# Antibody design against a YlxR domain-containing protein

An arginine on a helix of the target, a YlxR domain-containing protein from Actinomycetes, stood out at the binding site because both chains of the starting antibody Fv converged on it. All structures and binding outcomes here were computed, not measured in the lab.

Target: MVRRAHPERTCVGCRKRAPASELLRIVAVGDEDGHSLRPDPSRSLPGRGANMHPDPACFALAVRRRAFGRALRLTGVPDHGAVAEHVDAPTTTSGQPDRARVASKVGRPT

Starting design: VH: QVQLVQSGAEVKKPGASVKVSCKASGYTFTSYFIHWVRQAPGQGLEWMGYIRPRRGYTKYNEKFKGKATMTSDTSASTAYMELSSLRSDDTAVYYCARALFYDPYFDYWGQGTTVTVSS VL: DIVMTQSPSTLSASVGDRVTITCKASQSIDNMLAWYQQKPGKAPKLLISDATKLQSGVPSRFSGSGSGTEFTLTISSLQPDDFATYFCQQYDDVLLTFGQGTKLEIK

Here is the predicted structure of the unmutated complex.
Amino acid sequence: MVRRAHPERTCVGCRKRAPASELLRIVAVGDEDGHSLRPDPSRSLPGRGANMHPDPACFALAVRRRAFGRALRLTGVPDHGAVAEHVDAPTTTSGQPDRARVASKVGRPT
Amino acid sequence: QVQLVQSGAEVKKPGASVKVSCKASGYTFTSYFIHWVRQAPGQGLEWMGYIRPRRGYTKYNEKFKGKATMTSDTSASTAYMELSSLRSDDTAVYYCARALFYDPYFDYWGQGTTVTVSS
Amino acid sequence: DIVMTQSPSTLSASVGDRVTITCKASQSIDNMLAWYQQKPGKAPKLLISDATKLQSGVPSRFSGSGSGTEFTLTISSLQPDDFATYFCQQYDDVLLTFGQGTKLEIK
């Protein structure tokens, strides 16, 4: 058996460290005009990655804190739609201001 | 109007189980978290965990892992919490509460379910 | 865990008084703090979210202030209906925690 533990990473949502194997890697795609976040469950996509538990609450925290932009060194607010779908975050709800902000940001892809 | 209505009080012996229900109405049940909070007699509020009903994702406060099991039935707009292997120190009022997805403060609460564990 | 500490534990006051309840967090929680009122035998009721945002239907004599690690709930002119226990709650973590409560009693 291989005893080598995976490197630890910090979840951008809850800010706790965990083995990388327990975290969803997220990368940004796009250009200066706008970025979209892309889930990278196989950890195979190039570029800077952010790490997050695949937990709806961790996603909600990351969105509230604008943690993806900081971790990925982005200007502007990226489209969270693909990551939201991956972790089962709602796209439209009544009475949820932060959900409305996420759903309407940066020309979110259909 | 948003409402959470919980099942009635329970009296149980040590070692038994209890399942508390929390029926939601007046909103889209699958769009919010349901959290469970306990309050032992004369004590403050203690967060136990949540369920995201749409796909059934749960997260537990470590203190209650193995004690509490949270489930939901989306067709009935109802969340459940089962407590197993009851002990006298599980005696408390158990609340369900709705949390906003992106800001988990509790805007609506059930009326509470008193669980009394006595020999 | 983020520990929330309220002070005072018990506060005696008269109708018409201005009262202040303090909640301290063991680490910065930005503005991610809610205040609840609980009357005996009843579920808690949300008063304030995001440290300062008064909820619909809550009287304007209630206000919240603070950010980071120190927060206050103020009742500008205490009414008979305000005698209750008050809790703060942080939501800057997946693990949610409450203050131990402040019981506001009639003098």
């Amino acid at each position: 058996m291989v005893r080598r533990a995976h490197p630890e990473r910090t979840c951008v949502g809850c800010r706790k460290r965990a083995p990388a194997s327990e975290l969803l890697r997220i990368v940004a795609v796009g250009d200066e005009d706008g970025h979209s976040l892309r889930p990278d469950p196989s950890r195979s996509l190039p570029g800077r990655g952010a790490n997050m538990h695949p937990d709806p609450a961790c996603f909600a925290l990351a969105v509230r804190r604008r943690a993806f932009g900081r971790a990925l060194r982005l200007t502007g607010v990226p489209d969270h739609g693909a990551v939201a779908e991956h972790v089962d975050a709602p796209t439209t709800t009544s009475g949820q201001p932060d959900r409305a902000r996420v759903a309407s940001k940066v020309g979110r892809p259909t | 109007q948003v409402q959470l209505v919980q099942s009635g009080a329970e009296v149980k012996k040590p070692g038994a189980s209890v399942k508390v229900s929390c029926k939601a109405s007046g909103y889209t049940f699958t769009s919010y978290f349901i959290h469970w909070v306990r309050q032992a007699p004369g004590q403050g509020l203690e967060w136990m965990g949540y369920i995201r009903p749409r796909r059934g994702y749960t997260k537990y406060n470590e203190k209650f892992k193995g004690k509490a099991t949270m489930t939901s039935d989306t067709s009935a707009s109802t969340a459940y919490m089962e407590l197993s292997s009851l002990r006298s120190d599980d005696t408390a009022v158990y609340y369900c509460a709705r949390a906003l997805f992106y800001d988990p403060y509790f805007d609506y609460w059930g009326q509470g379910t008193t669980v009394t564990v006595s020999s | 865990d983020i520990v929330m500490t309220q002070s005072p534990s018990t506060l005696s006051a008269s109708v018409g008084d201005r009262v202040t309840i303090t909640c301290k967090a063991s680490q910065s929680i930005d503005n991610m703090l809610a205040w609840y009122q609980q009357k005996p035998g009843k579920a808690p009721k949300l008063l304030i979210s995001d440290a300062t945002k008064l909820q619909s239907g809550v009287p304007s004599r209630f206000s919240g202030s603070g950010s980071g690690t120190e927060f206050t709930l103020t009742i500008s002119s205490l009414q008979p209906d305000d005698f209750a226990t008050y809790f703060c709650q942080q939501y800057d973590d997946v693990l949610l925690t409450f203050g131990q409560g402040t019981k506001l009693e009639i003098k």

Binder residues carry H: (heavy) or L: (light), and target residues have no prefix. Numbering is sequential along each chain.

That arginine, R64, formed a salt bridge with H:D103 and lay against L:M32. Beside it, H:F101 and H:Y102 covered a nonpolar patch including P56, F59, A60 and V63. CDR-H2 faced the acidic D55, E85 and D88, while CDR-L3 met the basic R15, K16 and R65.

## 1. H:F101→R/H:P104→V

With H:F101→R/H:P104→V in CDR-H3, predicted binding was greatly reduced. The phenylalanine had rested on P56, A60, A89 and P90, while the proline only grazed R64. The variant could not be placed reliably. A charge probably suited that nonpolar patch poorly, though the two changes were not separated.

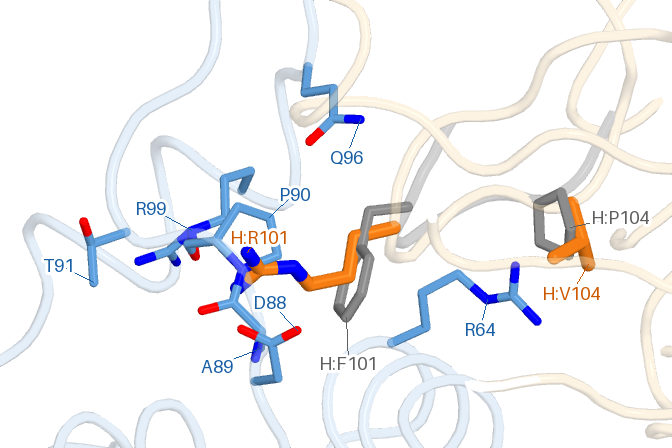
H:F101→R/H:P104→V laid onto the earlier pose near R64, A89 and P90, with old side chains gray, new ones orange and target residues blue. Each close-up shows one of several predicted models, with close polar atoms joined by dashes; the text goes by what most predictions agree on, which may be fewer bonds.

## 2. H:Y102→N

H:Y102→N made the antibody far less likely to bind, by the model. This CDR-H3 tyrosine had covered F59, A60, V63 and R99, and its backbone had hydrogen-bonded to R64. No dependable pose remained, perhaps because small, polar asparagine could not replace the ring's packing.

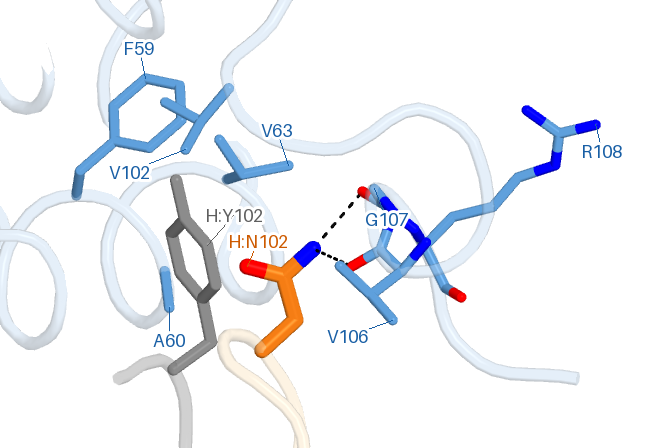
H:Y102→N beside F59, A60 and V63.

## 3. H:P104→E

Predicted binding fell sharply with H:P104→E, and the pose became uncertain. The proline's slight contact with R64 did not explain so large a loss. Its rigid ring may have held CDR-H3 in shape.

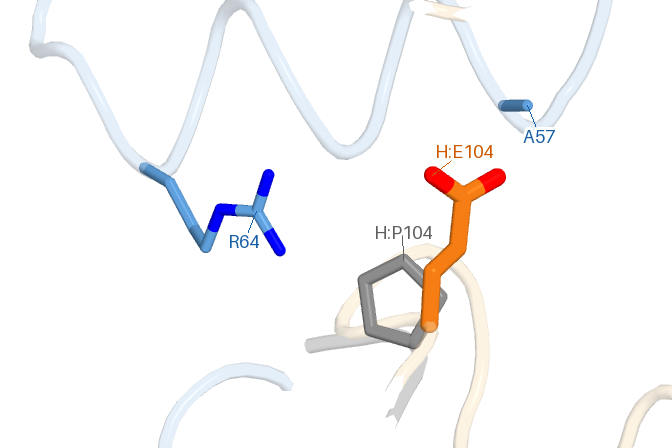
H:P104→E laid onto the earlier pose, near A57 and R64.

## 4. H:Y50→R/L:Y91→W

The pair H:Y50→R/L:Y91→W greatly reduced predicted binding. In CDR-H2, H:Y50 had hydrogen-bonded to D55 and leaned on A57. In CDR-L3, the backbone of L:Y91 had bonded to R64. Either replacement might have crowded the interface, but without a trustworthy pose or separate tests, the cause stayed open.

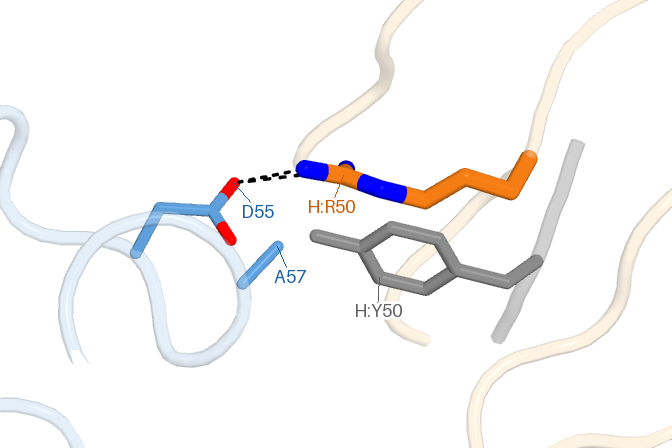
H:Y50→R with D55 and A57.

## 5. H:Y102→I

H:Y102→I reduced predicted binding. Isoleucine still touched A60 and V63 and lay against R64 and T93, but gave up F59, R99 and the backbone bond to R64. The pose shifted, adding a salt bridge from H:K59 to D55 while breaking the bond from L:Y91 to R64. Isoleucine did less harm than asparagine, suggesting that nonpolar bulk replaced part of what the ring provided.

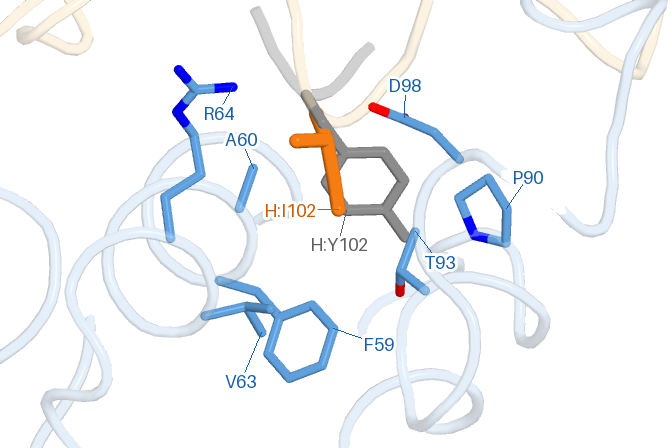
H:Y102→I among F59, A60, V63, R64 and T93.

## 6. H:L100→Y/L:D93→I

By the model, H:L100→Y/L:D93→I was less likely to bind. The new CDR-H3 tyrosine reached Q96, where leucine had made no lasting contact. In CDR-L3, isoleucine forfeited the salt bridge to K16 and merely brushed C14, L61 and R65. Meanwhile R64 gained L:D50 as a partner and lost L:Y91. The missing K16 charge pair was a plausible cause, but was not tested alone.

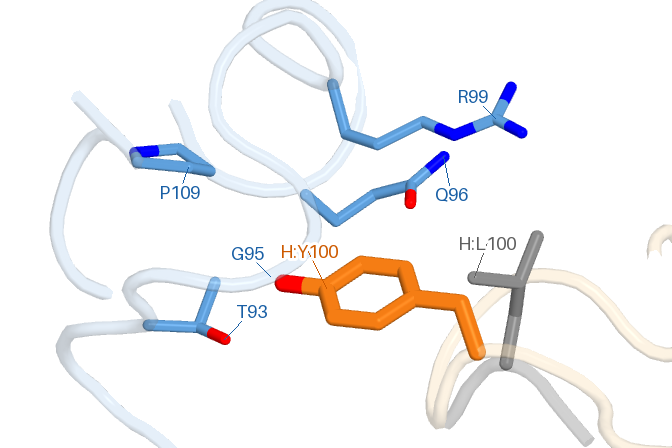
H:L100→Y near G95, Q96 and R99.

## 7. H:Y32→F/H:F101→G

After H:Y32→F/H:F101→G, predicted binding was much reduced. H:Y32 in CDR-H1 had touched Q96 and lost only a hydroxyl, whereas glycine removed the entire ring lying between P56 and P90. No reliable pose emerged. The lost ring seemed the likelier cause, although neither change was isolated.

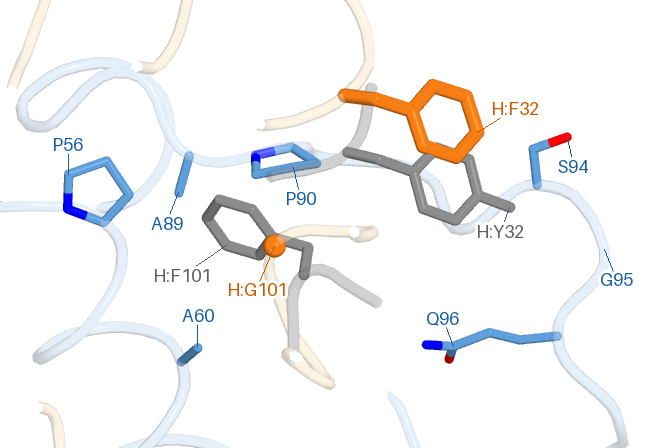
H:Y32→F/H:F101→G with P56, A60, P90 and Q96.

## 8. H:S31→N

H:S31→N improved predicted binding and was carried forward in the best design so far. At this CDR-H1 position, serine and asparagine made the same backbone hydrogen bond to Q96, so the contacts did not explain the gain.

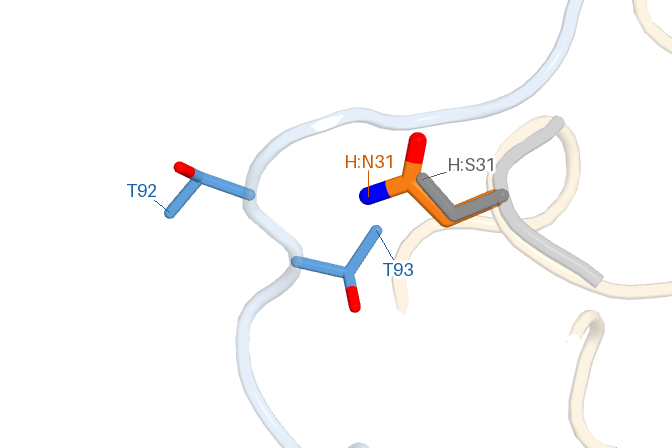
H:S31→N near T92 and T93.

## 9. H:R52→Y

With H:R52→Y, the model found binding far more likely, and the change was kept. This CDR-H2 arginine had formed a salt bridge with D88 and a hydrogen bond to its backbone. Tyrosine retained the hydrogen bond and traded the charge pair for packing against P56 and D88.

Nearby, H:N31 reached P90, H:F101 reached F59 and H:R54 bonded to the D88 backbone, while H:R55 released the E85 backbone. Aromatic rings pack well against proline, which may have helped seat the surrounding loops.

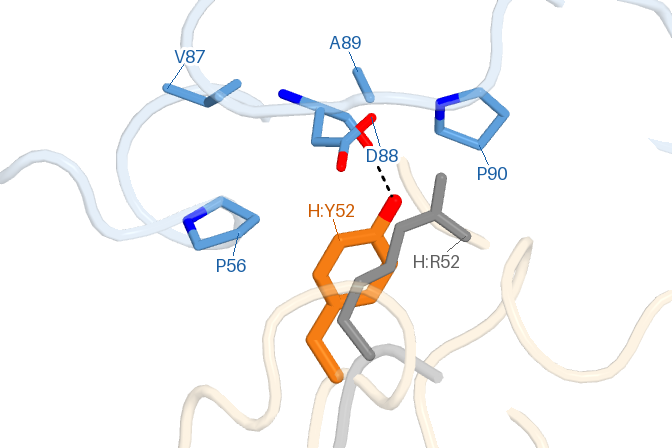
H:R52→Y with P56, D88 and P90.

## 10. H:Y57→F

Predicted binding was essentially unchanged by H:Y57→F, so tyrosine stayed. Either ring at this CDR-H2 position lay against D55 and P56, suggesting that the hydroxyl added little.

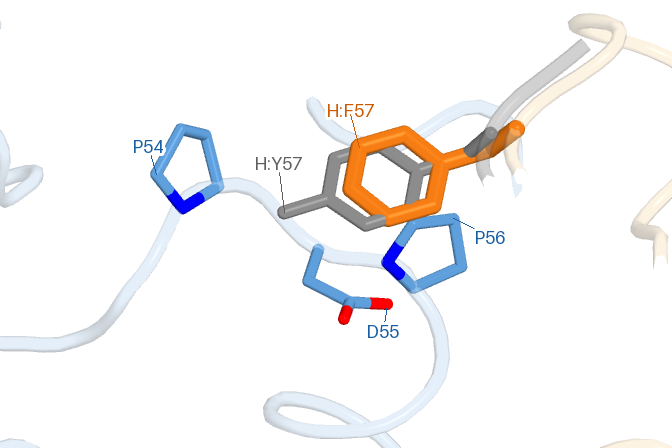
H:Y57→F beside P54, D55 and P56.

## 11. H:R55→S/H:L100→G

H:R55→S/H:L100→G improved predicted binding, and both changes entered the best design so far. In CDR-H2, serine stayed against D88 but lacked arginine's hydrogen bonds to the H86 and V87 backbones. Glycine dropped a contact that leucine had by then made with Q96. Elsewhere, H:Y57 gained P54 and L:D92 lost a backbone bond to R15.

These were mostly losses and did not readily explain the result. Smaller side chains may have let the loops settle, but neither change could be credited alone.

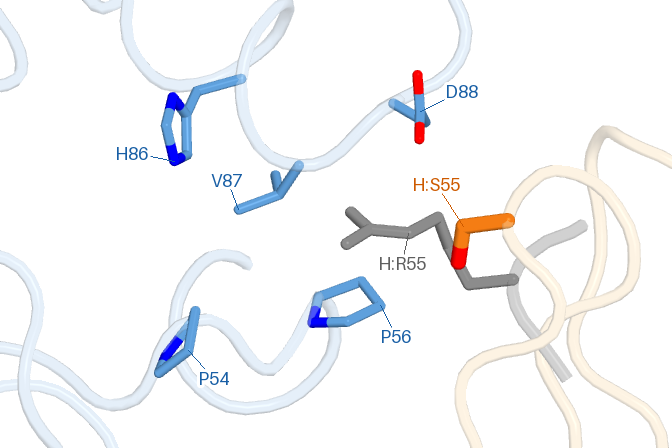
H:R55→S near H86, V87 and D88.

## 12. H:Y52→F

H:Y52→F left the antibody about as likely to bind, by the model, and was not adopted. Phenylalanine preserved the packing against P56 and D88 without the hydrogen bond to the D88 backbone, and L:L95 picked up K16. The ring therefore appeared to matter more than its hydroxyl.

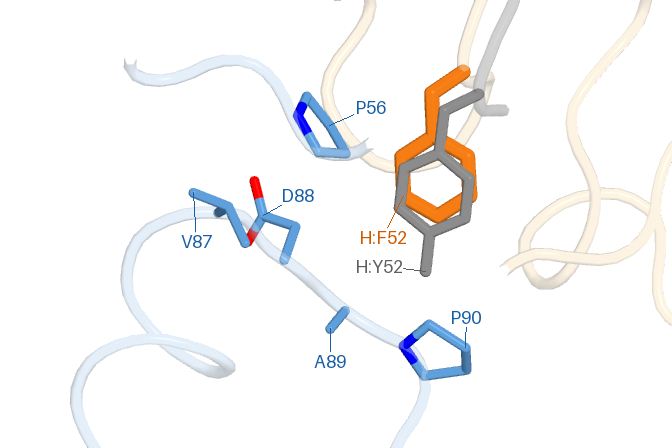
H:Y52→F with P56 and D88.

## 13. H:Y57→F

Repeated on the updated design, H:Y57→F made no appreciable difference to predicted binding, and tyrosine was retained. Both rings now spanned P54, D55 and P56. A salt bridge from L:D92 to R15 appeared without evident benefit.

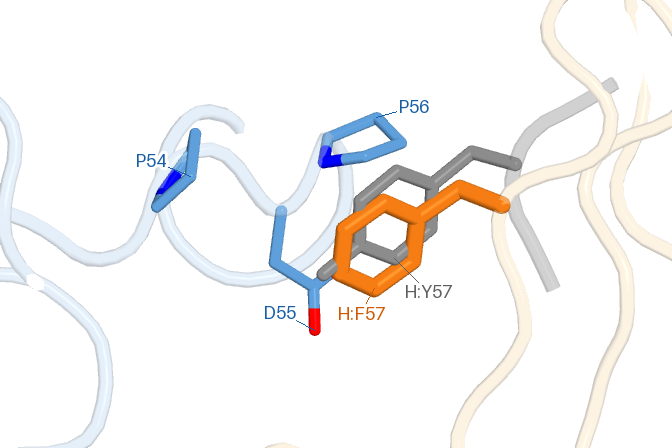
H:Y57→F alongside P54, D55 and P56.

## 14. H:Y52→R

The reversion H:Y52→R reduced predicted binding. Arginine touched P56, and both it and H:R54 formed salt bridges with D88. However, the pose moved, separating H:N31 from P90, H:Y57 from P54 and H:R54 from the D88 backbone. Charge pairing apparently could not make up for the fit of an aromatic ring.

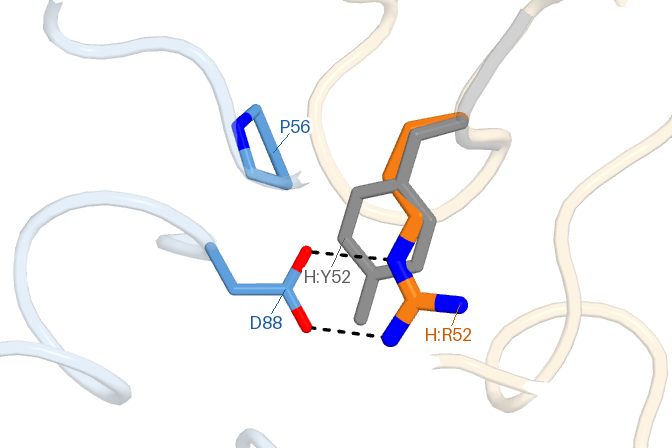
H:Y52→R near P56 and D88, with the old binder laid onto the new pose.

## 15. H:F101→Y

H:F101→Y made binding less likely, by the model. Tyrosine kept the contacts with P56, F59, A60, A89 and P90 and added a hydrogen bond to the V87 backbone, while L:D92 paired with R15. The contacts alone did not account for the decline. Burying a hydroxyl in this nonpolar patch may have cost more than the bond returned.

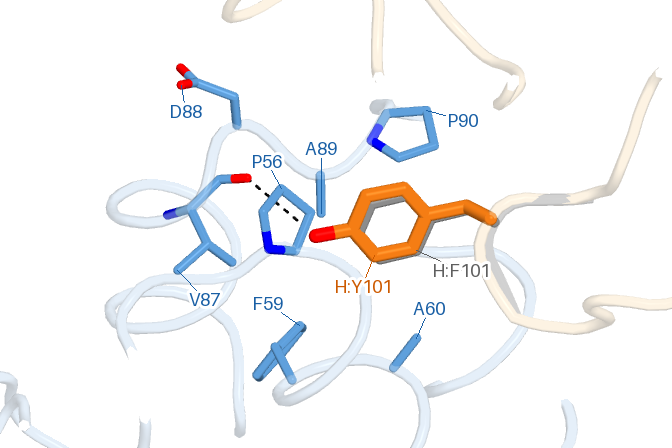
H:F101→Y among P56, F59, V87 and P90.

## 16. H:Y52→R/H:F101→Y

Combining H:Y52→R/H:F101→Y reduced predicted binding, as each change had separately. Arginine again paired with D88 in a shifted pose, and the links from H:N31 to P90 and from H:R54 to the D88 backbone were lost. H:Y101 left A89 and P90 and touched P109. Neither change rescued the other.

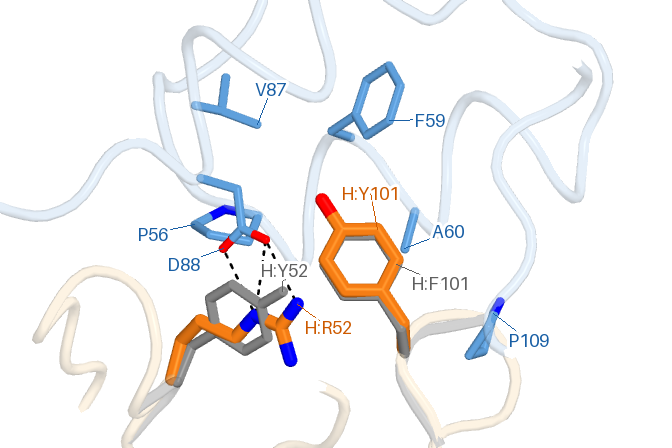
H:Y52→R/H:F101→Y near P56, F59, D88 and P109, with the old binder laid onto the new pose.

## The final design

The best design overall came from trial 11 and carried H:S31→N/H:R52→Y/H:R55→S/H:L100→G. Its predicted binding was greatly improved over the start, and its interface was modelled with confidence.

Final design: VH: QVQLVQSGAEVKKPGASVKVSCKASGYTFTNYFIHWVRQAPGQGLEWMGYIYPRSGYTKYNEKFKGKATMTSDTSASTAYMELSSLRSDDTAVYYCARAGFYDPYFDYWGQGTTVTVSS VL: DIVMTQSPSTLSASVGDRVTITCKASQSIDNMLAWYQQKPGKAPKLLISDATKLQSGVPSRFSGSGSGTEFTLTISSLQPDDFATYFCQQYDDVLLTFGQGTKLEIK

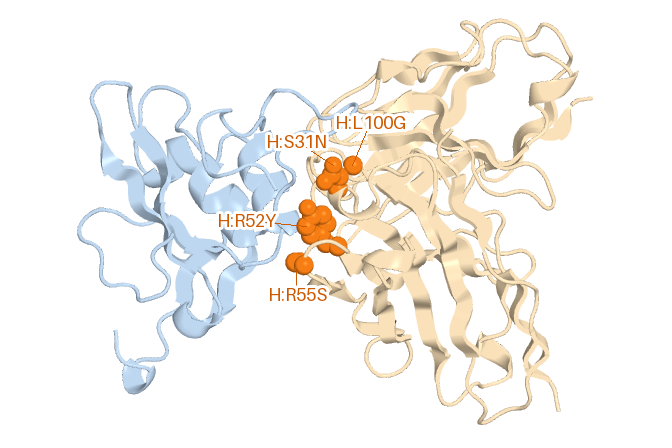
The whole final complex, with the target pale blue, the binder pale orange and side chains that differ from the start as orange spheres.

## What this target wants from a binder

The predictions favored aromatic rings over the surface formed by P56, F59, A60, V63 and P90. That meant phenylalanine at H:101, where even tyrosine fared worse, and tyrosine at H:102. Either ring served at H:52 and H:57. Asparagine was preferred to serine at H:31, and the small H:S55 and H:G100 were favored as a pair.

Around this core, acidic binder residues met the target's basic ones: H:D103 and L:D50 paired with R64, L:D92 with R65 and L:D93 with K16. H:Y50 hydrogen-bonded to D55. None of these was changed alone, so their individual worth remained uncertain.

The predictions argued against removing the CDR-H3 rings, replacing H:P104 because it seemed to contact little, or choosing arginine at H:52 simply because D88 lay nearby.